The starting design was a 65-residue minibinder that sat along the N-terminal strand of the LTD domain of ifa-2, an intermediate filament protein from Caenorhabditis elegans.

Target: SRTSYQRSAKGNVAIKETSPEGKFVILENTHRAKEEPLGDWKLKRKIDGKREIVFTFPSDYILHPFQSVKIFARGQGIANPPEVLIFEGDETFGVGANVQTILYNNKGEERATHIQRQ

Starting binder: LPDDTEIEVEIVRKSDDNLLAYIYVNGEQVKEFTIPGNTKSIIVLGVVISFDPDIDLYYYVERLT

Computed backbone of the complex, before any changes:
Amino acid sequence: SRTSYQRSAKGNVAIKETSPEGKFVILENTHRAKEEPLGDWKLKRKIDGKREIVFTFPSDYILHPFQSVKIFARGQGIANPPEVLIFEGDETFGVGANVQTILYNNKGEERATHIQRQ
Amino acid sequence: LPDDTEIEVEIVRKSDDNLLAYIYVNGEQVKEFTIPGNTKSIIVLGVVISFDPDIDLYYYVERLT
Repeated sequence: SRTSYQRSAKGNVAIKETSPEGKFVILENTHRAKEEPLGDWKLKRKIDGKREIVFTFPSDYILHPFQSVKIFARGQGIANPPEVLIFEGDETFGVGANVQTILYNNKGEERATHIQRQ
Repeated sequence: LPDDTEIEVEIVRKSDDNLLAYIYVNGEQVKEFTIPGNTKSIIVLGVVISFDPDIDLYYYVERLT
């Protein structure tokens, strides 16, 4: 029996962690000096190939060097921008055995992934 | 491999032409090597690992149970 997960990034923003309980997702800027404007970037989660959840960053959001941002589902945490944001669309980011989380830039290009398989 | 073995693979782009791969077993680095920058798969301890050839960072964890 095997379980696995993987992460990838094209650029300086990575998906650092996803909550197994569907409570939050954490991104980080892995560059020591370069800020990353994430305005209108989208974080999409597909759960067991069926359910799709989309969070969109505020249009003026910037993730500074080595900064992390934690995004809670609605009701799972308290907003504290810029460090803590709320996904207002649902009280969960979803739970499942096969969970794919992808960050898309404002041109729709994949920039980071976090995939869990069981 | 024994049950509860954790295999980690970390791949970091060093240049257009070179990726650096690190292999860990149960948290201990067991291998470090370079591969061509356009590589899209490698075999690690019998596991085929595939990724987009233009990545800057790739990280894979597998736990045997």

All structures and binding effects here were computed, and none has been tested experimentally.

The binder's strand 6 ran antiparallel to the target's strand, making backbone hydrogen bonds to target T3, Y5, R7 and A9. At one end, binder loop residues D52 and D54 formed salt bridges with target K10. At the other, binder E62 paired with target R2, and the terminal T65 hydrogen-bonded to target S1. Each mutant was built on the running best, beginning with this design.

## Mutant 1: Y58F, Y60I

The predicted outcome for Y58F with Y60I was a slight gain of affinity. In strand 6, Y58 had packed against target Q6 and hydrogen-bonded to it, whereas phenylalanine, lacking the hydroxyl, only grazed that area. Y60 had rested on target S4, and I60 took over the packing on Q6 instead.

Beta-branched isoleucine suits a strand, which may have helped, though neither substitution was tested alone. Binder L64 and T65 lost some contact with the target's N-terminus, but the pair was carried forward.

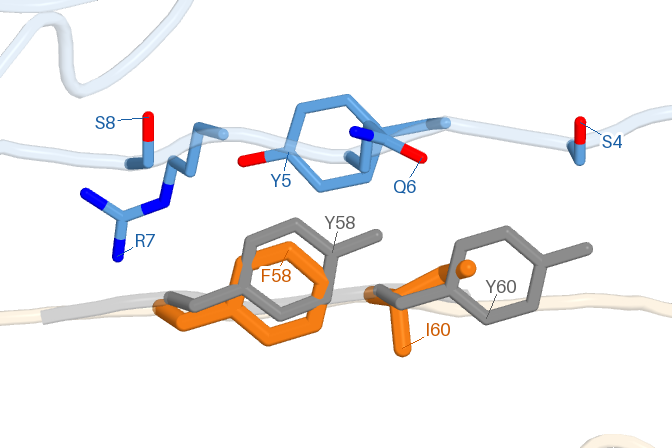
Y58F and Y60I beside target S4 to S8, with old side chains in gray, new ones in orange and target residues in blue. Only one of the repeated predictions is pictured each time, with dashes for its possible hydrogen bonds; the text counts only contacts that most of the models share.

## Mutant 2: D52Q, I55L, L64Y

Taken together, D52Q, I55L and L64Y seemed binding-neutral in the prediction. Uncharged Q52 gave up the loop's contact from that position to target K10, and binder D54 stopped packing on the same lysine. In exchange, L55 settled on target S8, Y64 packed on target R2, and binder T65 regained hydrogen bonds to target S1. The gains and losses plausibly cancelled, and the running best stayed as it was.

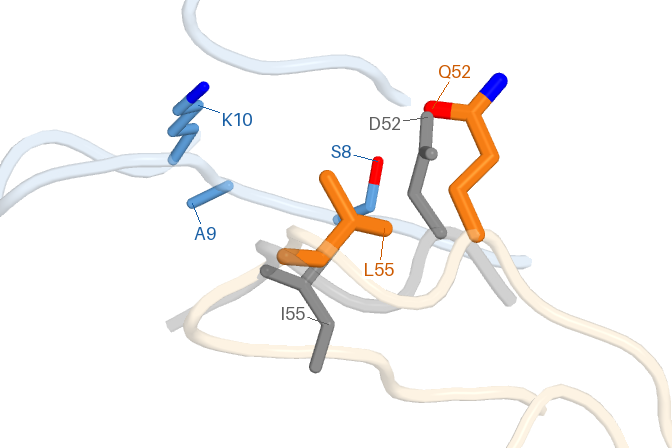
I55L and D52Q near target S8, A9 and K10.

## Mutant 3: L57Q, V61K, T65N

According to the prediction, L57Q, V61K and T65N made the binder far worse at holding the target. Beforehand, L57 and V61 in strand 6 had paired with the backbone of target A9 and Y5, and T65 had reached target S1. The mutant could not be placed reliably, so there were no new contacts to interpret. Making two hydrophobic strand positions polar may have undermined the pairing, but this mutant could not single out a cause. It was dropped.

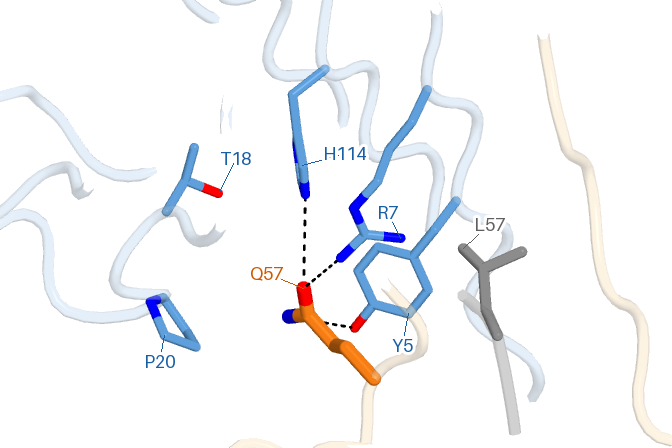
L57Q, with the old binder laid onto the new pose, and target Y5, R7, T18, P20 and H114.

## Mutant 4: L57F, E62M, T65N

Let's talk about L57F, E62M and T65N, which were predicted to help binding. F57 kept the backbone hydrogen bond to target A9 and added packing on target R7. M62 lost glutamate's salt bridge to target R2 and only brushed S4, while N65 traded the bond to target S1 for a faint contact with R2.

An aromatic ring can lie well against an arginine, so F57 was the likeliest contributor, although that remains an inference. All three substitutions entered the running best.

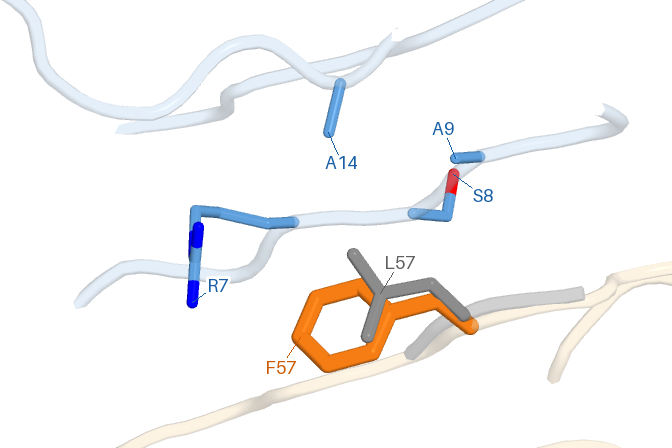
L57F with target R7, S8, A9 and A14.

## Mutant 5: A21V

Following A21V, the target was expected to be bound about as well as by the running best. The position lay in binder strand 2, where neither alanine nor the bulkier valine made lasting contact with the target. A hydrogen bond appeared between binder R63 and target S4 without evident benefit, and alanine stayed.

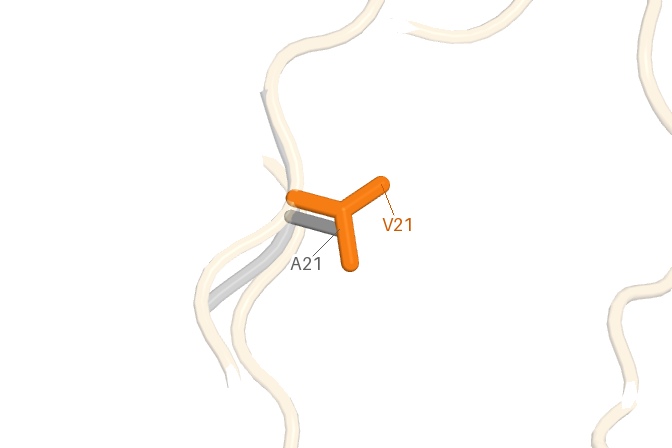
A21V, with no target residue near enough to be drawn.

## Mutant 6: D52Q

With the binder carrying D52Q alone, its predicted affinity fell. Aspartate had packed on target K10 and matched its positive charge, while neutral glutamine made no steady contact. New contacts from binder V47, L64 and N65 to the target's first two residues did not make up the difference. This suggested that the salt bridge was useful, and that other changes may have masked its loss in mutant 2. D52 was retained.

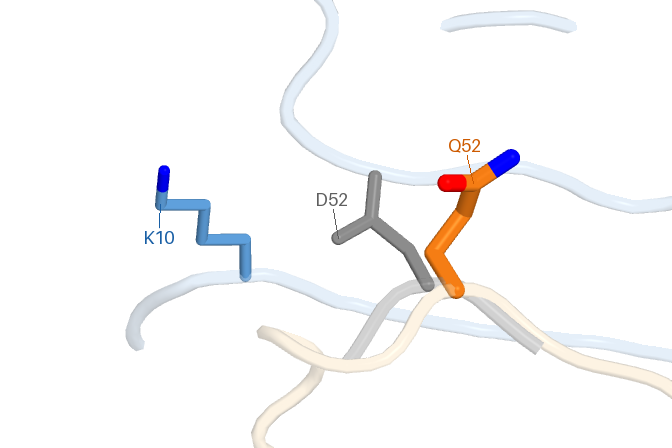
D52Q beside target K10.

## Mutant 7: M62L

For M62L, the predicted outcome was essentially no change in affinity. Methionine, late in strand 6, had only skimmed target S4. Leucine packed on target R2 and T3, and binder V61 gained a backbone hydrogen bond to target S4. Such a polar patch may offer little reward for hydrophobic packing. The running best kept methionine.

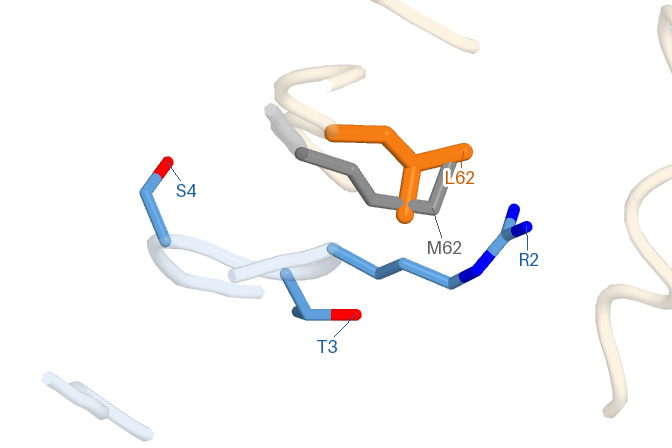
M62L alongside target R2, T3 and S4.

## Mutant 8: F57Q, F58I, V61K

The combination of F57Q, F58I and V61K seemed to hurt modelled binding badly. The old side chains, all in strand 6, had packed on target R7, Q6 and Y5, respectively, and no trustworthy arrangement emerged for the mutant. It shared Q57 and K61 with mutant 3, which cast suspicion on either residue or the pair without separating them. None of the substitutions was kept.

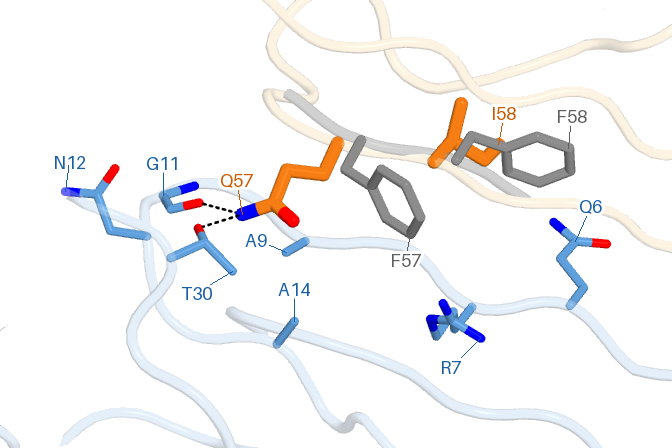
F57Q and F58I with target residues including Q6, R7, A9 and G11.

## Mutant 9: F58Y, V61I, R63Q

According to the prediction, F58Y, V61I and R63Q left the binder no better or worse at holding the target. Restoring the hydroxyl at 58 restored the hydrogen bond to target Q6. I61 paired with and packed on target Y5 just as valine had, as one might expect of a similar beta-branched residue. Q63 made a backbone hydrogen bond to target R2, which the old arginine had hardly touched.

Exposed hydrogen bonds compete with water, which might explain why these added so little. The running best was unchanged.

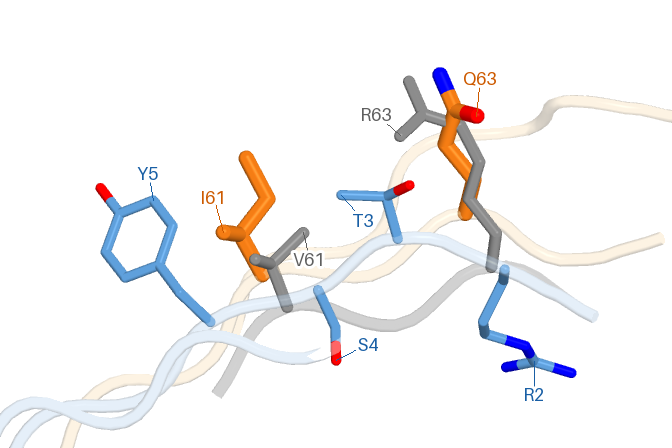
V61I and R63Q opposite target R2 to Y5.

## Mutant 10: I60Q

Now consider I60Q, which did not appreciably change predicted binding. Isoleucine had packed on target Q6, while glutamine packed on and hydrogen-bonded to both target T3 and Q6. Neighboring binder residues also gained contacts. The cost of ordering and desolvating a flexible amide may have offset all this, and I60 stayed.

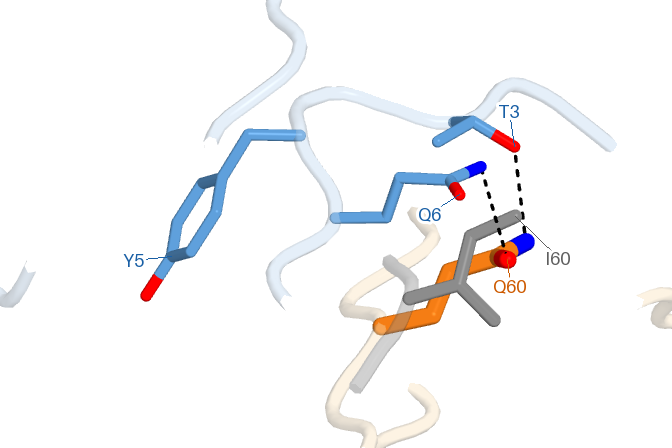
I60Q with target T3, Y5 and Q6.

## Mutant 11: V61K

Following V61K alone, the target was predicted to be bound slightly better than by the running best. Lysine kept both the backbone hydrogen bond and the packing with target Y5. Its long aliphatic stem can lie against an aromatic ring with the charge left in water, but the unchanged contacts did not explain the gain.

V61K was carried forward. Since lysine was tolerated here, Q57 became the stronger suspect in mutants 3 and 8, although it was never tested alone.

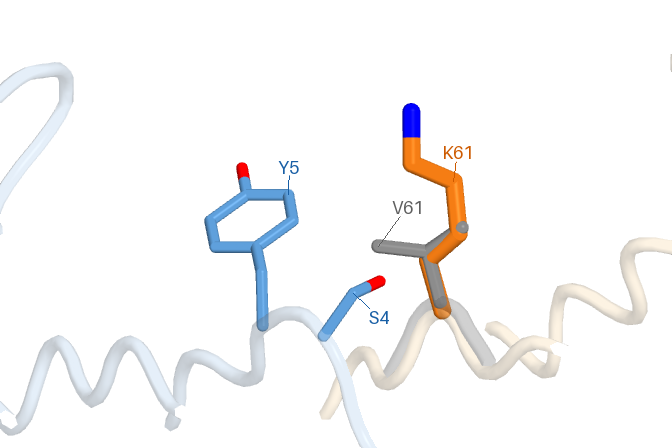
V61K next to target S4 and Y5.

## Mutant 12: I55Q, Y59H

With the binder carrying I55Q and Y59H, its computed affinity held steady. In the loop, Q55 replaced glancing contacts with packing on target S8 and A9 and a hydrogen bond to the backbone of target K10. In strand 6, H59 kept tyrosine's contacts and added packing and a hydrogen bond to target R7.

Meanwhile, binder D52 lost its salt bridge to target K10, and both loop aspartates stopped packing there. It looked like an even trade, and neither substitution was adopted.

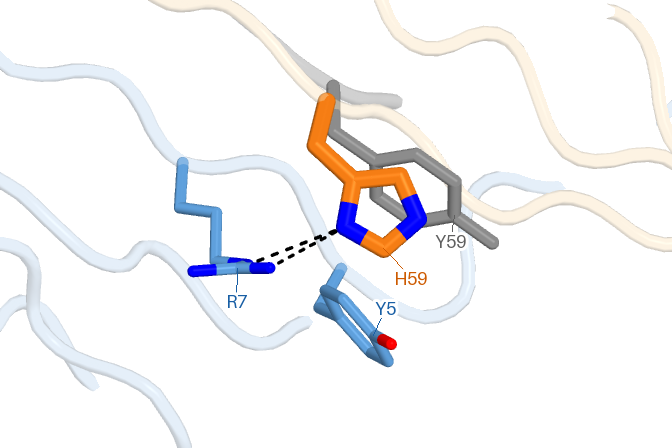
Y59H with target Y5 and R7.

## Mutant 13: D52W, I55D, D56Q

The predicted outcome for D52W, I55D and D56Q was a large loss of affinity. Bulky W52 scarcely reached target K10, although D55 supplied a new salt bridge to it. Q56 kept the backbone pairing with target A9 but exchanged the hydrogen bond to target G11 for packing. Binder D54 and K61 also lost their packing on target K10 and Y5.

Neither the relocated acid nor a new salt bridge from binder D4 to target R2 compensated, so the placement of the loop's charges probably mattered. The set was discarded.

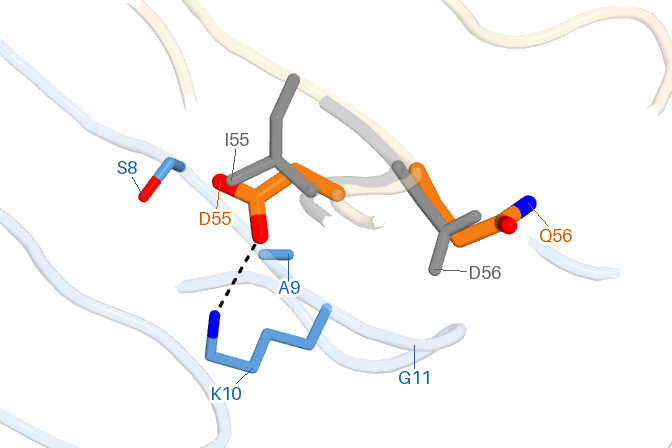
D56Q and I55D near target S8 to G11.

## Mutant 14: D52E, D54E, K61V

Together, D52E, D54E and K61V seemed to hurt predicted binding. E52 still formed a salt bridge with target K10, but came close to the like charge of target E110, and E54 largely lost touch with K10. V61 made the same contacts with target Y5 as lysine.

Undoing V61K presumably cost a little, and glutamate's extra methylene may have made the acids too long for this site. The running best stood.

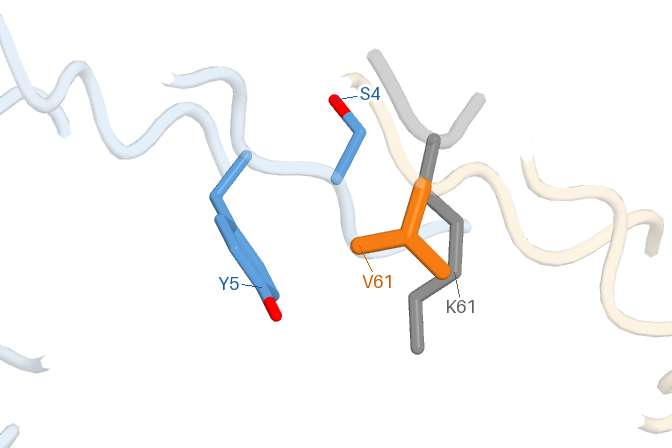
K61V next to target S4 and Y5.

## Mutant 15: D56N, F58V

According to the prediction, D56N and F58V made the binder no better or worse at holding the target. At the start of strand 6, N56 preserved the hydrogen bonds to target A9 and G11 and packed on K10, suggesting that this position did not need a charge. V58 packed on target S8, which phenylalanine had only grazed. Neither was carried forward.

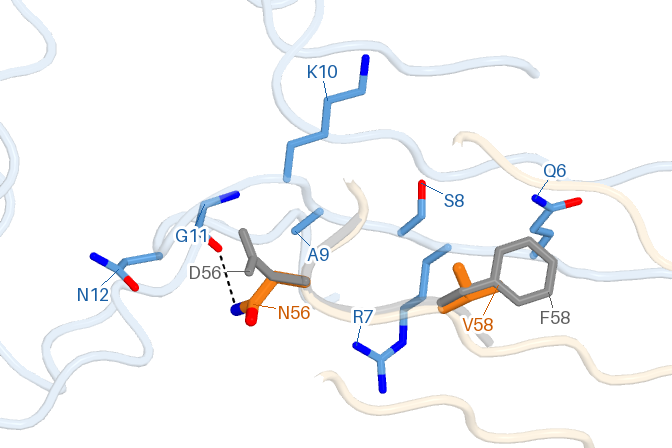
D56N and F58V along target Q6 to N12.

## Mutant 16: M62S

Turning to M62S, it slightly hurt modelled binding. Methionine had loosely brushed target S1 through S4. Serine packed on target R2, and binder N65 gained a backbone hydrogen bond to target S1, so the contacts did not account for the loss. Since leucine had been tolerated, a larger side chain may better support this end of the strand. Methionine stayed.

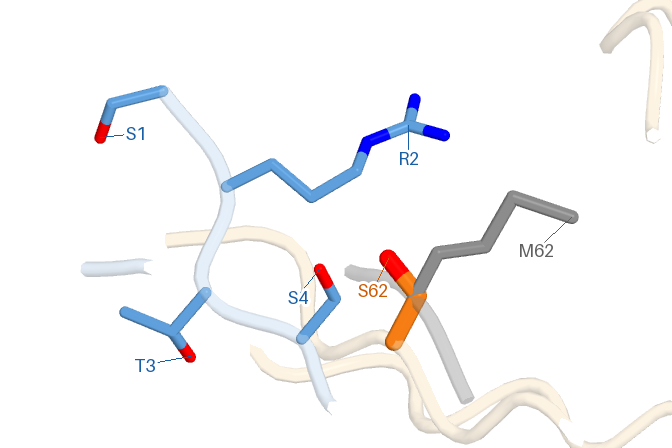
M62S opposite target S1 to S4.

## What the target wanted

The overall best was mutant 11: LPDDTEIEVEIVRKSDDNLLAYIYVNGEQVKEFTIPGNTKSIIVLGVVISFDPDIDFFYIKMRLN

It carried L57F, Y58F, Y60I, V61K, E62M and T65N, and was predicted to bind far better than the start, with moderate confidence in the modelled interface.

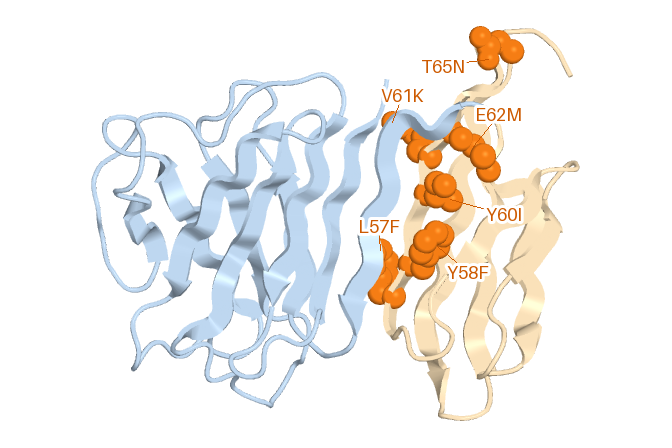
The whole final complex, with the target in pale blue, the binder in pale orange and side chains that differ from the start as orange spheres.

The predictions favored a binder strand paired with the target's backbone, from binder positions 56 and 57 to target A9, 59 to R7, and 61 to Y5. The best side chains were phenylalanine at 57 against target R7, a ring at 59 against target Y5, and a residue with an aliphatic portion at 61, where lysine had a slight edge. Isoleucine or glutamine served at 60 against target Q6. Position 58 was permissive, and methionine or leucine suited 62.

Near target K10, the predictions favored short acids at binder 52 and 54, plus aspartate or asparagine at 56 to reach the backbone of target G11. They argued against removing D52 without compensation and, mildly, against serine at 62. Combinations that put glutamine at 57, or that lengthened or rearranged the loop's acids, also fared poorly. Extra contacts with the target's first few residues were not enough to raise predicted affinity.